The starting design is a helical minibinder of 93 residues that lies against a helix-turn-helix domain protein from Bacillota. All structures and binding outcomes described here are computed predictions, not measurements.

Target sequence: MNVNKLKGKIVENEMNIRELAEKIGVDRSTLYRKLNNKGDTLSIKEANRIVYVLNLTKEEATAIFFNIDVASCAKKESEKGVECF

Starting design: STRREFLEALDRGIRVARQERLPEEIRRILREARRAALEEPSIRKLVRKTRRAFARLDRVEERLMASEPNRPSRSQRRAAVAAAALLMAIINQ

Backbone model:
């Protein structure tokens, strides 16, 4: 999971990790620990609630949860001049 | 269109589930959701069927995590979570 991208979306939604934990029904320290562990212990239920609360787009959910960085893709294509533009 | 996006996401999810060798029960739920997306003409009904598929996936995950012989690996759990998150994002559009 791209934790830095997720944190950026939290700030974009004018929240912090504590507020996100409250909205998705997870204990704050539990969510903080899961994010520090790169989200490897997130459940399907928890991830779906994060998507709903933050109103993530298809592209954002792909970048965060499939560990695909859109900026990295764009940089790669820029260097080769082909695919992500 | 929402249907085309559903099919693309389901195909990605099914491909990842195969690559990560997710438990067959999870893979079957994803295939059934894809078949429904091909056969269901109503977008509203498709969204409703997809929400039901999430409920099934959640229950399967709970059962597998409780069963040591069938407990998915961390890599498998991450793949299942990613597939579910992508589908949820499409529904919310």
């Amino acid at each position: 999971m791209n934790v830095n991208k997720l944190k950026g979306k939290i700030v974009e939604n004018e929240m912090n990790i504590r507020e996100l934990a409250e909205k998705i029904g997870v204990d704050r320290s539990t969510l903080y620990r899961k994010l520090n562990n790169k989200g490897d212990t997130l459940s399907i239920k928890e991830a779906n609630r994060i998507v709903y609360v933050l109103n993530l787009t298809k592209e954002e959910a792909t970048a965060i949860f499939f560990n695909i960085d859109v900026a990295s893709c764009a940089k790669k294509e820029s260097e080769k001049g082909v695919e992500c533009f | 269109s929402t249907r085309r996006e559903f099919l693309e996401a389901l195909d990605r999810g099914i491909r990842v589930a195969r690559q990560e060798r997710l438990p067959e029960e999870i893979r079957r739920i994803l295939r059934e959701a894809r078949r429904a997306a091909l056969e269901e003409p109503s977008i509203r009904k498709l969204v409703r069927k997809t929400r039901r598929a999430f409920a099934r996936l959640d229950r399967v995950e709970e059962r597998l995590m409780a069963s040591e012989p069938n407990r998915p690996s961390r890599s498998q759990r991450r793949a299942a979570v990613a597939a579910a998150a992508l589908l949820m994002a499409i529904i919310n559009q």

Helix 4 of the binder supplies most of the interface. Its Val81, Ala82, Ala84, Ala85 and Leu86 cover a hydrophobic surface around target Ile44, Phe65 and Phe66, and its Met88 meets target Asn48 and Val51. Helices 1 and 3 add flanking contacts. Salt bridges join binder Glu5 to target Lys58 and binder Arg78 to target Asp40. Each variant mutates the current lead, which at first is this design.

Binder Gln93, at the end of the chain, only grazes target Thr57 and Lys58. Does Gln93Tyr improve binding, or is it a liability?

Prediction: It is a liability. The variant has no reliable modelled position on the target, and the faint contacts of the original glutamine do not explain why.

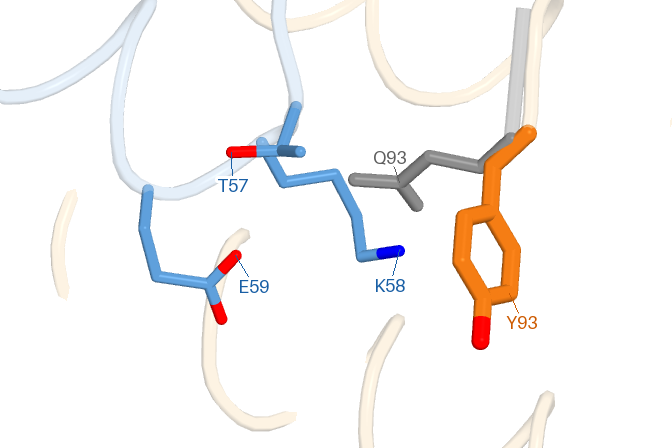
Gln93Tyr beside target Thr57, Lys58 and Glu59, with the old side chain in gray, the new one in orange and target residues in blue. Dashes in these pictures mark polar contacts in a single prediction; some don't hold up in repeat predictions, and the text doesn't count them.

Binder Ala82, in helix 4, rests against target Phe65 and Phe66. Does Ala82Trp improve complementarity at the interface?

Prediction: No, computed binding worsens, and no convincing complex forms. Tryptophan can pair well with aromatic rings, but it probably cannot fit where a methyl group already reaches them.

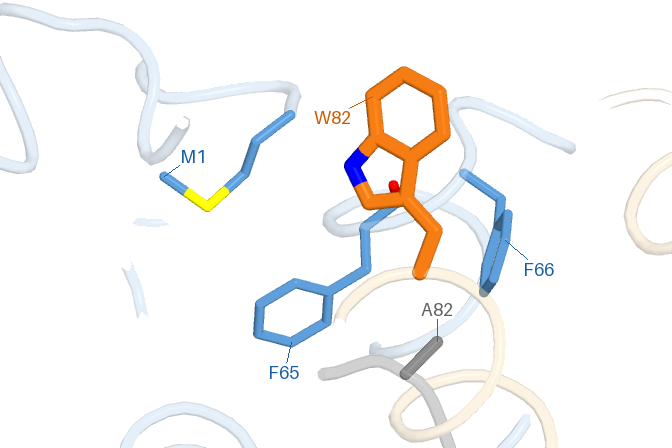
Ala82Trp with target Met1, Phe65 and Phe66.

One turn along helix 4, binder Leu86 touches target Lys58 and Phe66. Would Leu86Val make the binder better?

Prediction: Probably, yes, and by a large margin. Val86 keeps the contact with target Phe66 and lies against Ala61 and Thr62 in place of Lys58. The shorter, branched side chain seems to fit this surface more closely, enough to outweigh a new proximity between the negative charges of binder Glu5 and target Glu59. This variant becomes the current lead.

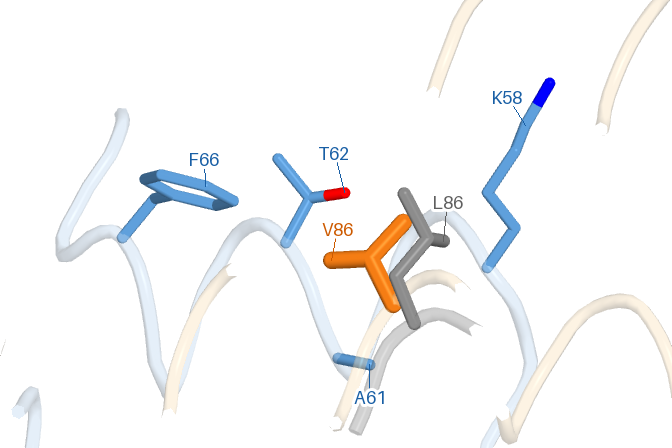
Leu86Val among target Lys58, Ala61, Thr62 and Phe66.

Binder Glu5, in helix 1, now sits near target Glu59 while forming its salt bridge with target Lys58. What does Glu5Met do to complex formation?

Prediction: Complex formation is expected to be strongly disfavoured. Met5 still touches target Lys58 but has no charge to pair with it. Losing the salt bridge apparently costs more than relieving the repulsion saves.

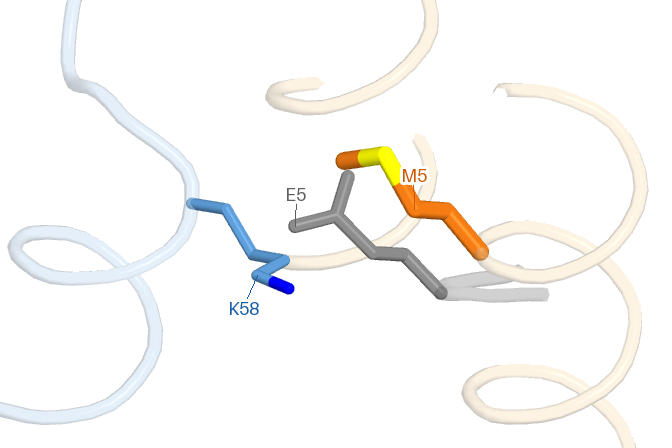
Glu5Met next to target Lys58.

Consider Ala80Leu, at a helix 4 position where the binder only brushes target Ile44. Does it raise, lower or preserve binding?

Prediction: It lowers modelled binding sharply. Leu80 makes fuller contact with target Ile44, which would ordinarily seem helpful, so the contacts alone do not account for the loss.

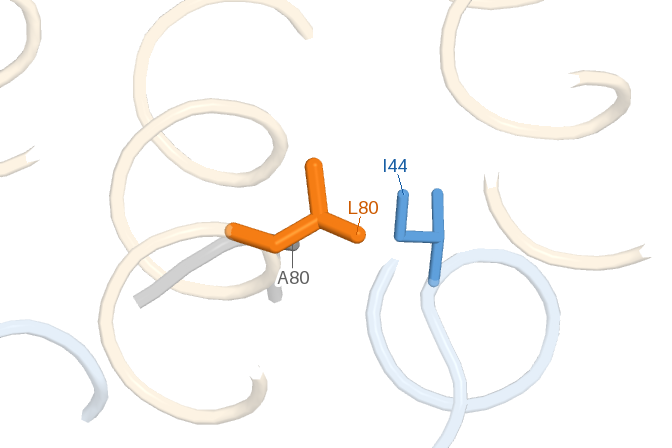
Ala80Leu beside target Ile44.

Now pair Ala80Leu with Glu5Asp, changing both the alanine near target Ile44 and the glutamate that bridges to target Lys58. Does the pair improve binding, or is it a liability?

Prediction: Neither; it is about neutral, and the current lead stays. Leu80 again meets target Ile44, while Asp5 lies against target Lys58, keeping the salt bridge without the close approach to Glu59. Binder Glu8 also pairs with that lysine, and binder Arg12 and Phe54 gain contacts with target Thr62 and Ile44, respectively. Since Ala80Leu alone fares so poorly, the shorter acid appears to offset its cost.

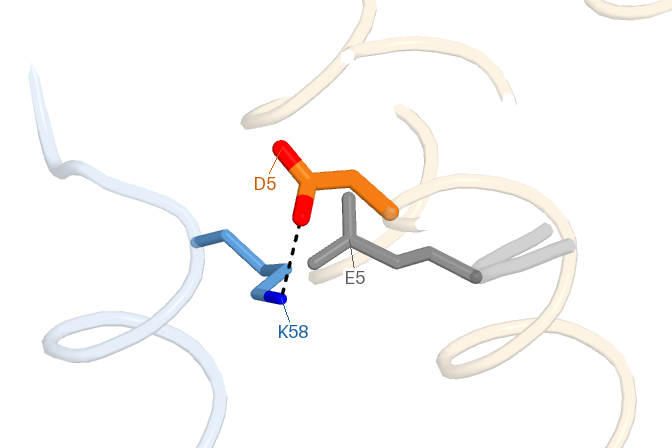
Glu5Asp with target Lys58.

Return to binder Ala82, set against target Phe65 and Phe66. Does Ala82Met improve complementarity there?

Prediction: No, expected binding becomes much worse, and the binder cannot be placed with confidence. Methionine is slimmer and more flexible than tryptophan, yet even it seems to need more room than this site offers.

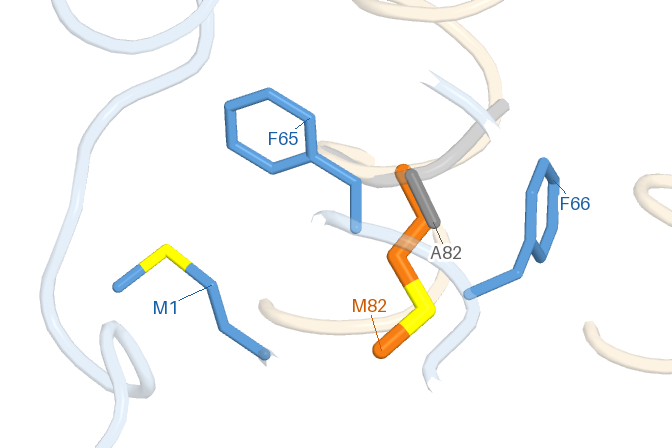
Ala82Met with target Met1, Phe65 and Phe66.

The binder's Lys45, in helix 3, has no lasting contact with the target. Would Lys45Arg make the binder better?

Prediction: Probably not; it looks essentially unchanged and is not kept. Arg45 likewise makes no steady contact, although binder Arg12 now touches target Phe85. Exchanging one positive residue for another away from the interface plausibly matters little.

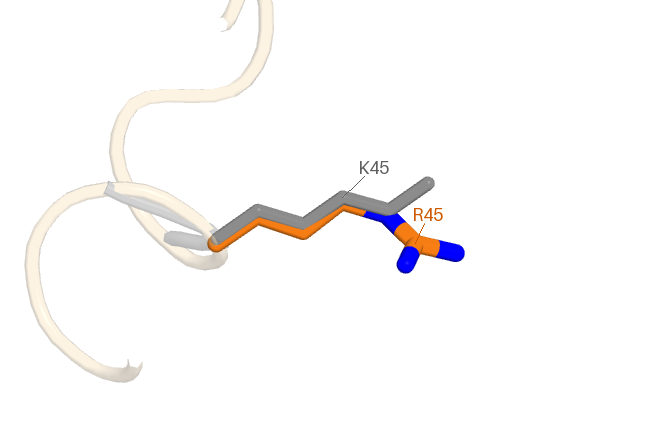
Lys45Arg, with the old binder laid onto the new pose and no target residue near enough to draw.

Also in helix 3, binder Asp58 lies against the target's Lys45. How does Asp58Ala affect complex formation?

Prediction: Complex formation is expected to be disfavoured. Ala58 loses that contact and only skims target Ile44. An acidic side chain probably suits the neighbouring positive charge, even without a steady salt bridge.

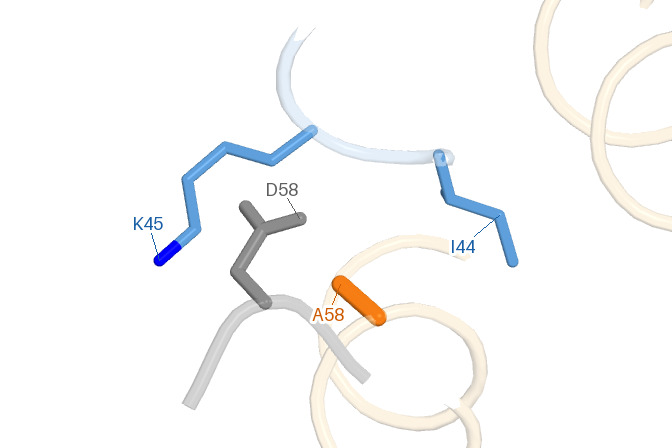
Asp58Ala near target Ile44 and Lys45.

Consider Met88Asn in helix 4, where the binder's methionine lies across target Asn48 and Val51. Does it raise, lower or preserve binding?

Prediction: It greatly lowers computed binding. Asn88 touches the same residues and adds a hydrogen bond to the backbone of target Asn48. That bond presumably cannot repay the loss of methionine's hydrophobic surface and the cost of taking an amide out of water.

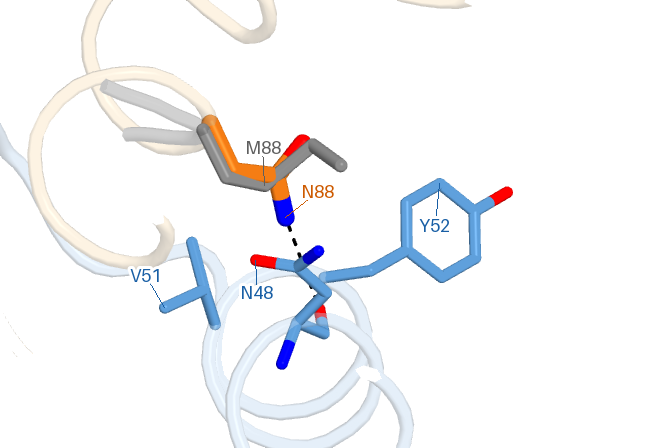
Met88Asn with target Asn48, Val51 and Tyr52.

Binder Val86 nestles against target Ala61, Thr62 and Phe66. Does Val86Ser improve binding, or is it a liability?

Prediction: It is a serious liability, leaving no dependable model of the complex. Valine outperforms both the larger leucine and the smaller, polar serine, which suggests that this site needs a side chain both compact and hydrophobic.

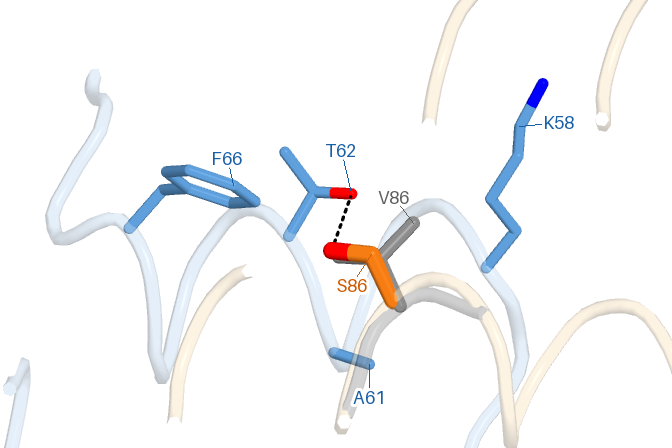
Val86Ser among target Lys58, Ala61, Thr62 and Phe66.

In helix 4, binder Ala83 just reaches target Phe66, and binder Asn92 lightly touches target Val51 and Tyr52. Do Ala83Phe and Asn92Tyr together improve complementarity?

Prediction: No, modelled binding is far worse, with no well-defined bound arrangement. The added rings may crowd the edges of the interface, but the loss cannot be assigned to either mutation alone.

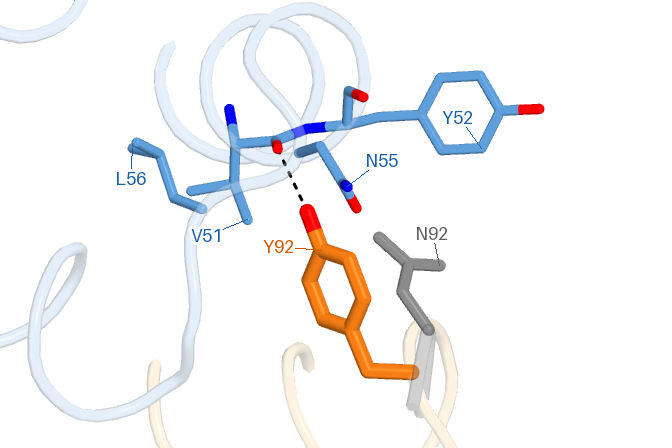
Asn92Tyr near target Val51, Tyr52, Asn55 and Leu56.

Binder Phe54, in helix 3, leans on target Asn48. Would Phe54His make the binder better?

Prediction: Probably not; it looks much worse. The binder's placement becomes uncertain, so there are no new contacts to interpret. Histidine may give up the phenyl ring's packing without putting its own polar atoms where they can help.

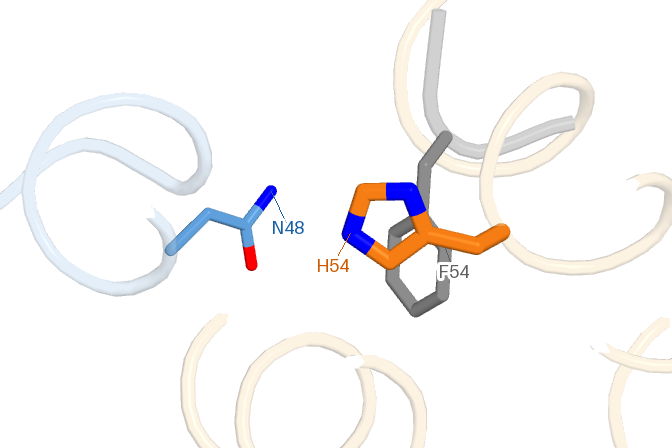
Phe54His beside target Asn48.

Take binder Ala82 again, with its methyl group against target Phe65 and Phe66. What does Ala82Gln do to complex formation?

Prediction: Complex formation is strongly disfavoured in the model, and no trustworthy pose emerges. Aromatic, flexible hydrophobic and polar replacements all lose here, pointing to size as their shared problem.

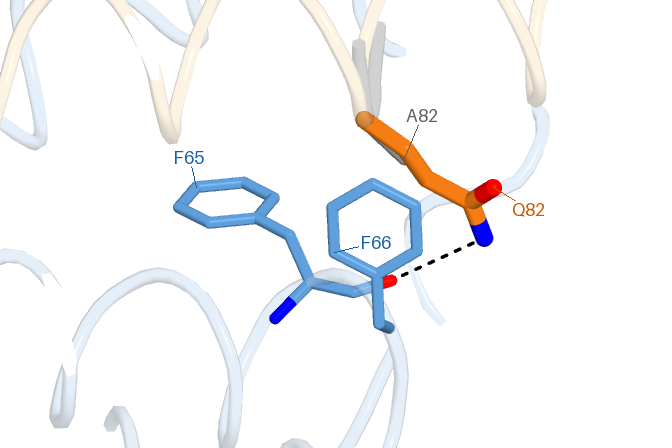
Ala82Gln with target Phe65 and Phe66.

Consider Val81Trp, where the binder's helix 4 valine fits against target Ser43, Ile44 and Phe65. Does it raise, lower or preserve binding?

Prediction: It lowers expected binding steeply, and the variant finds no clear seat on the target. With valine already closely surrounded, the large indole ring would likely push the helix away.

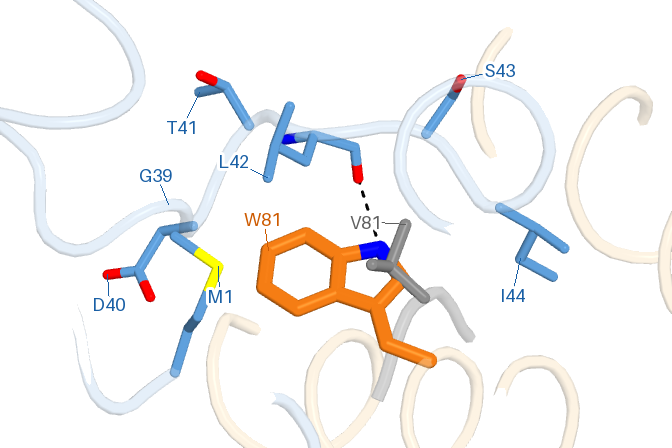
Val81Trp with target Met1 and the stretch from Gly39 to Ile44.

A turn farther on, binder Ala85 sits against target Phe65. Does Ala85Phe improve binding, or is it a liability?

Prediction: It is a major liability, and the complex is no longer modelled reliably. As at binder position 82, a small side chain is probably what lets helix 4 lie close to the target.

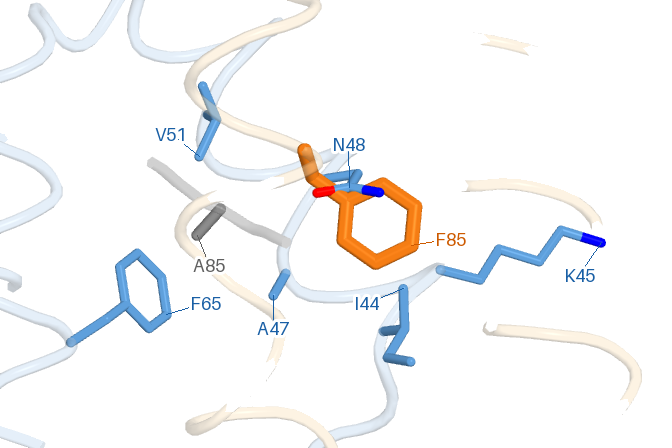
Ala85Phe, laid onto the earlier design's pose, with target Ile44, Lys45, Ala47, Asn48, Val51 and Phe65.

Binder Glu5 pairs with target Lys58 close to Glu59, while binder Ala83 grazes target Phe66. Do Glu5Asp and Ala83Ile together improve complementarity?

Prediction: Yes, computed binding improves, and both mutations enter the current lead. Asp5 rests against target Lys58 and keeps the salt bridge, no longer close to Glu59. Ile83 still only grazes target Phe66, and binder Arg77 loses a contact with target Thr41. Better charge placement is a plausible reason, consistent with the other Asp5 variant, but neither mutation is tested alone, so the credit stays with the pair.

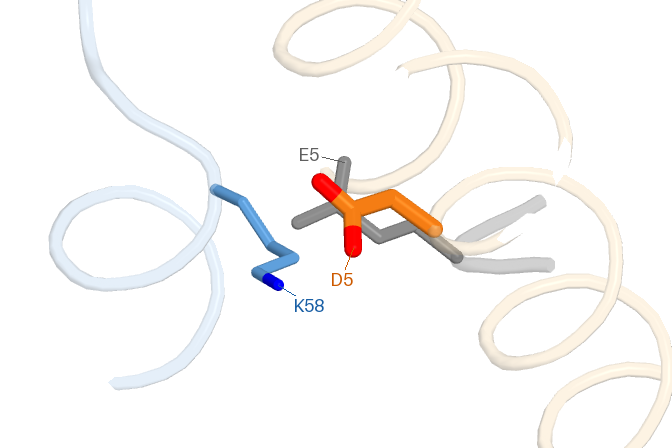
Glu5Asp beside target Lys58.

In the current lead, binder Phe54 makes only glancing contact with target Asn48. Would Phe54Asn make the binder better?

Prediction: Probably, yes, and the mutation is kept. Asn54 forms a hydrogen bond with target Asn48. Binder Asp58 gains a salt bridge to target Lys45 and contact with Ile44, and binder Arg12 hydrogen bonds to the backbone of target Phe85, while binder Ala89 loses touch with target Thr57. Given the histidine result, the amide's size and geometry likely matter more than polarity alone, although the two mutations are made in different leads.

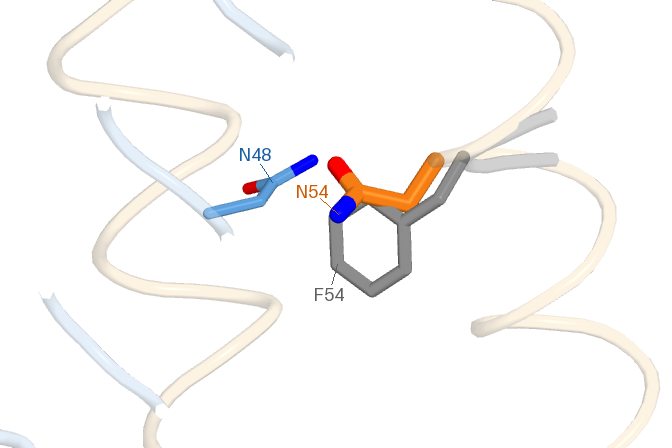
Phe54Asn beside target Asn48, with the old binder laid onto the new pose.

The best design overall carries Glu5Asp, Phe54Asn, Ala83Ile and Leu86Val. It is predicted to bind far better than the starting design, and its interface is modelled with confidence.

Final design: STRRDFLEALDRGIRVARQERLPEEIRRILREARRAALEEPSIRKLVRKTRRANARLDRVEERLMASEPNRPSRSQRRAAVAIAAVLMAIINQ

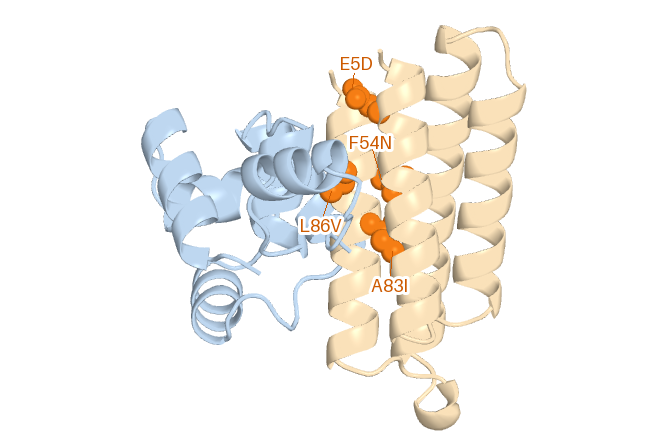
The whole final complex, with the target in pale blue, the binder in pale orange and side chains that differ from the start as orange spheres.

What, then, does this target want from a binder? The predictions favour a closely fitting hydrophobic helix face over target Ile44, Phe65 and Phe66. On the binder, that means alanine at positions 82 and 85, compact valine at 81 and 86, and methionine at 88 reaching toward target Val51. Isoleucine is accommodated at binder position 83, though its own contribution is unknown.

Around that core, the predictions favour well-placed polar partners: an acid at binder position 5, probably best as aspartate, for target Lys58; asparagine at binder position 54 for target Asn48; and aspartate at binder position 58 for target Lys45. They argue against enlarging binder residues 81, 82 or 85, putting small polar residues at 86 or 88, or removing the acids at 5 and 58. They also counsel caution with bulky additions at the rim, where more contact need not mean better predicted binding.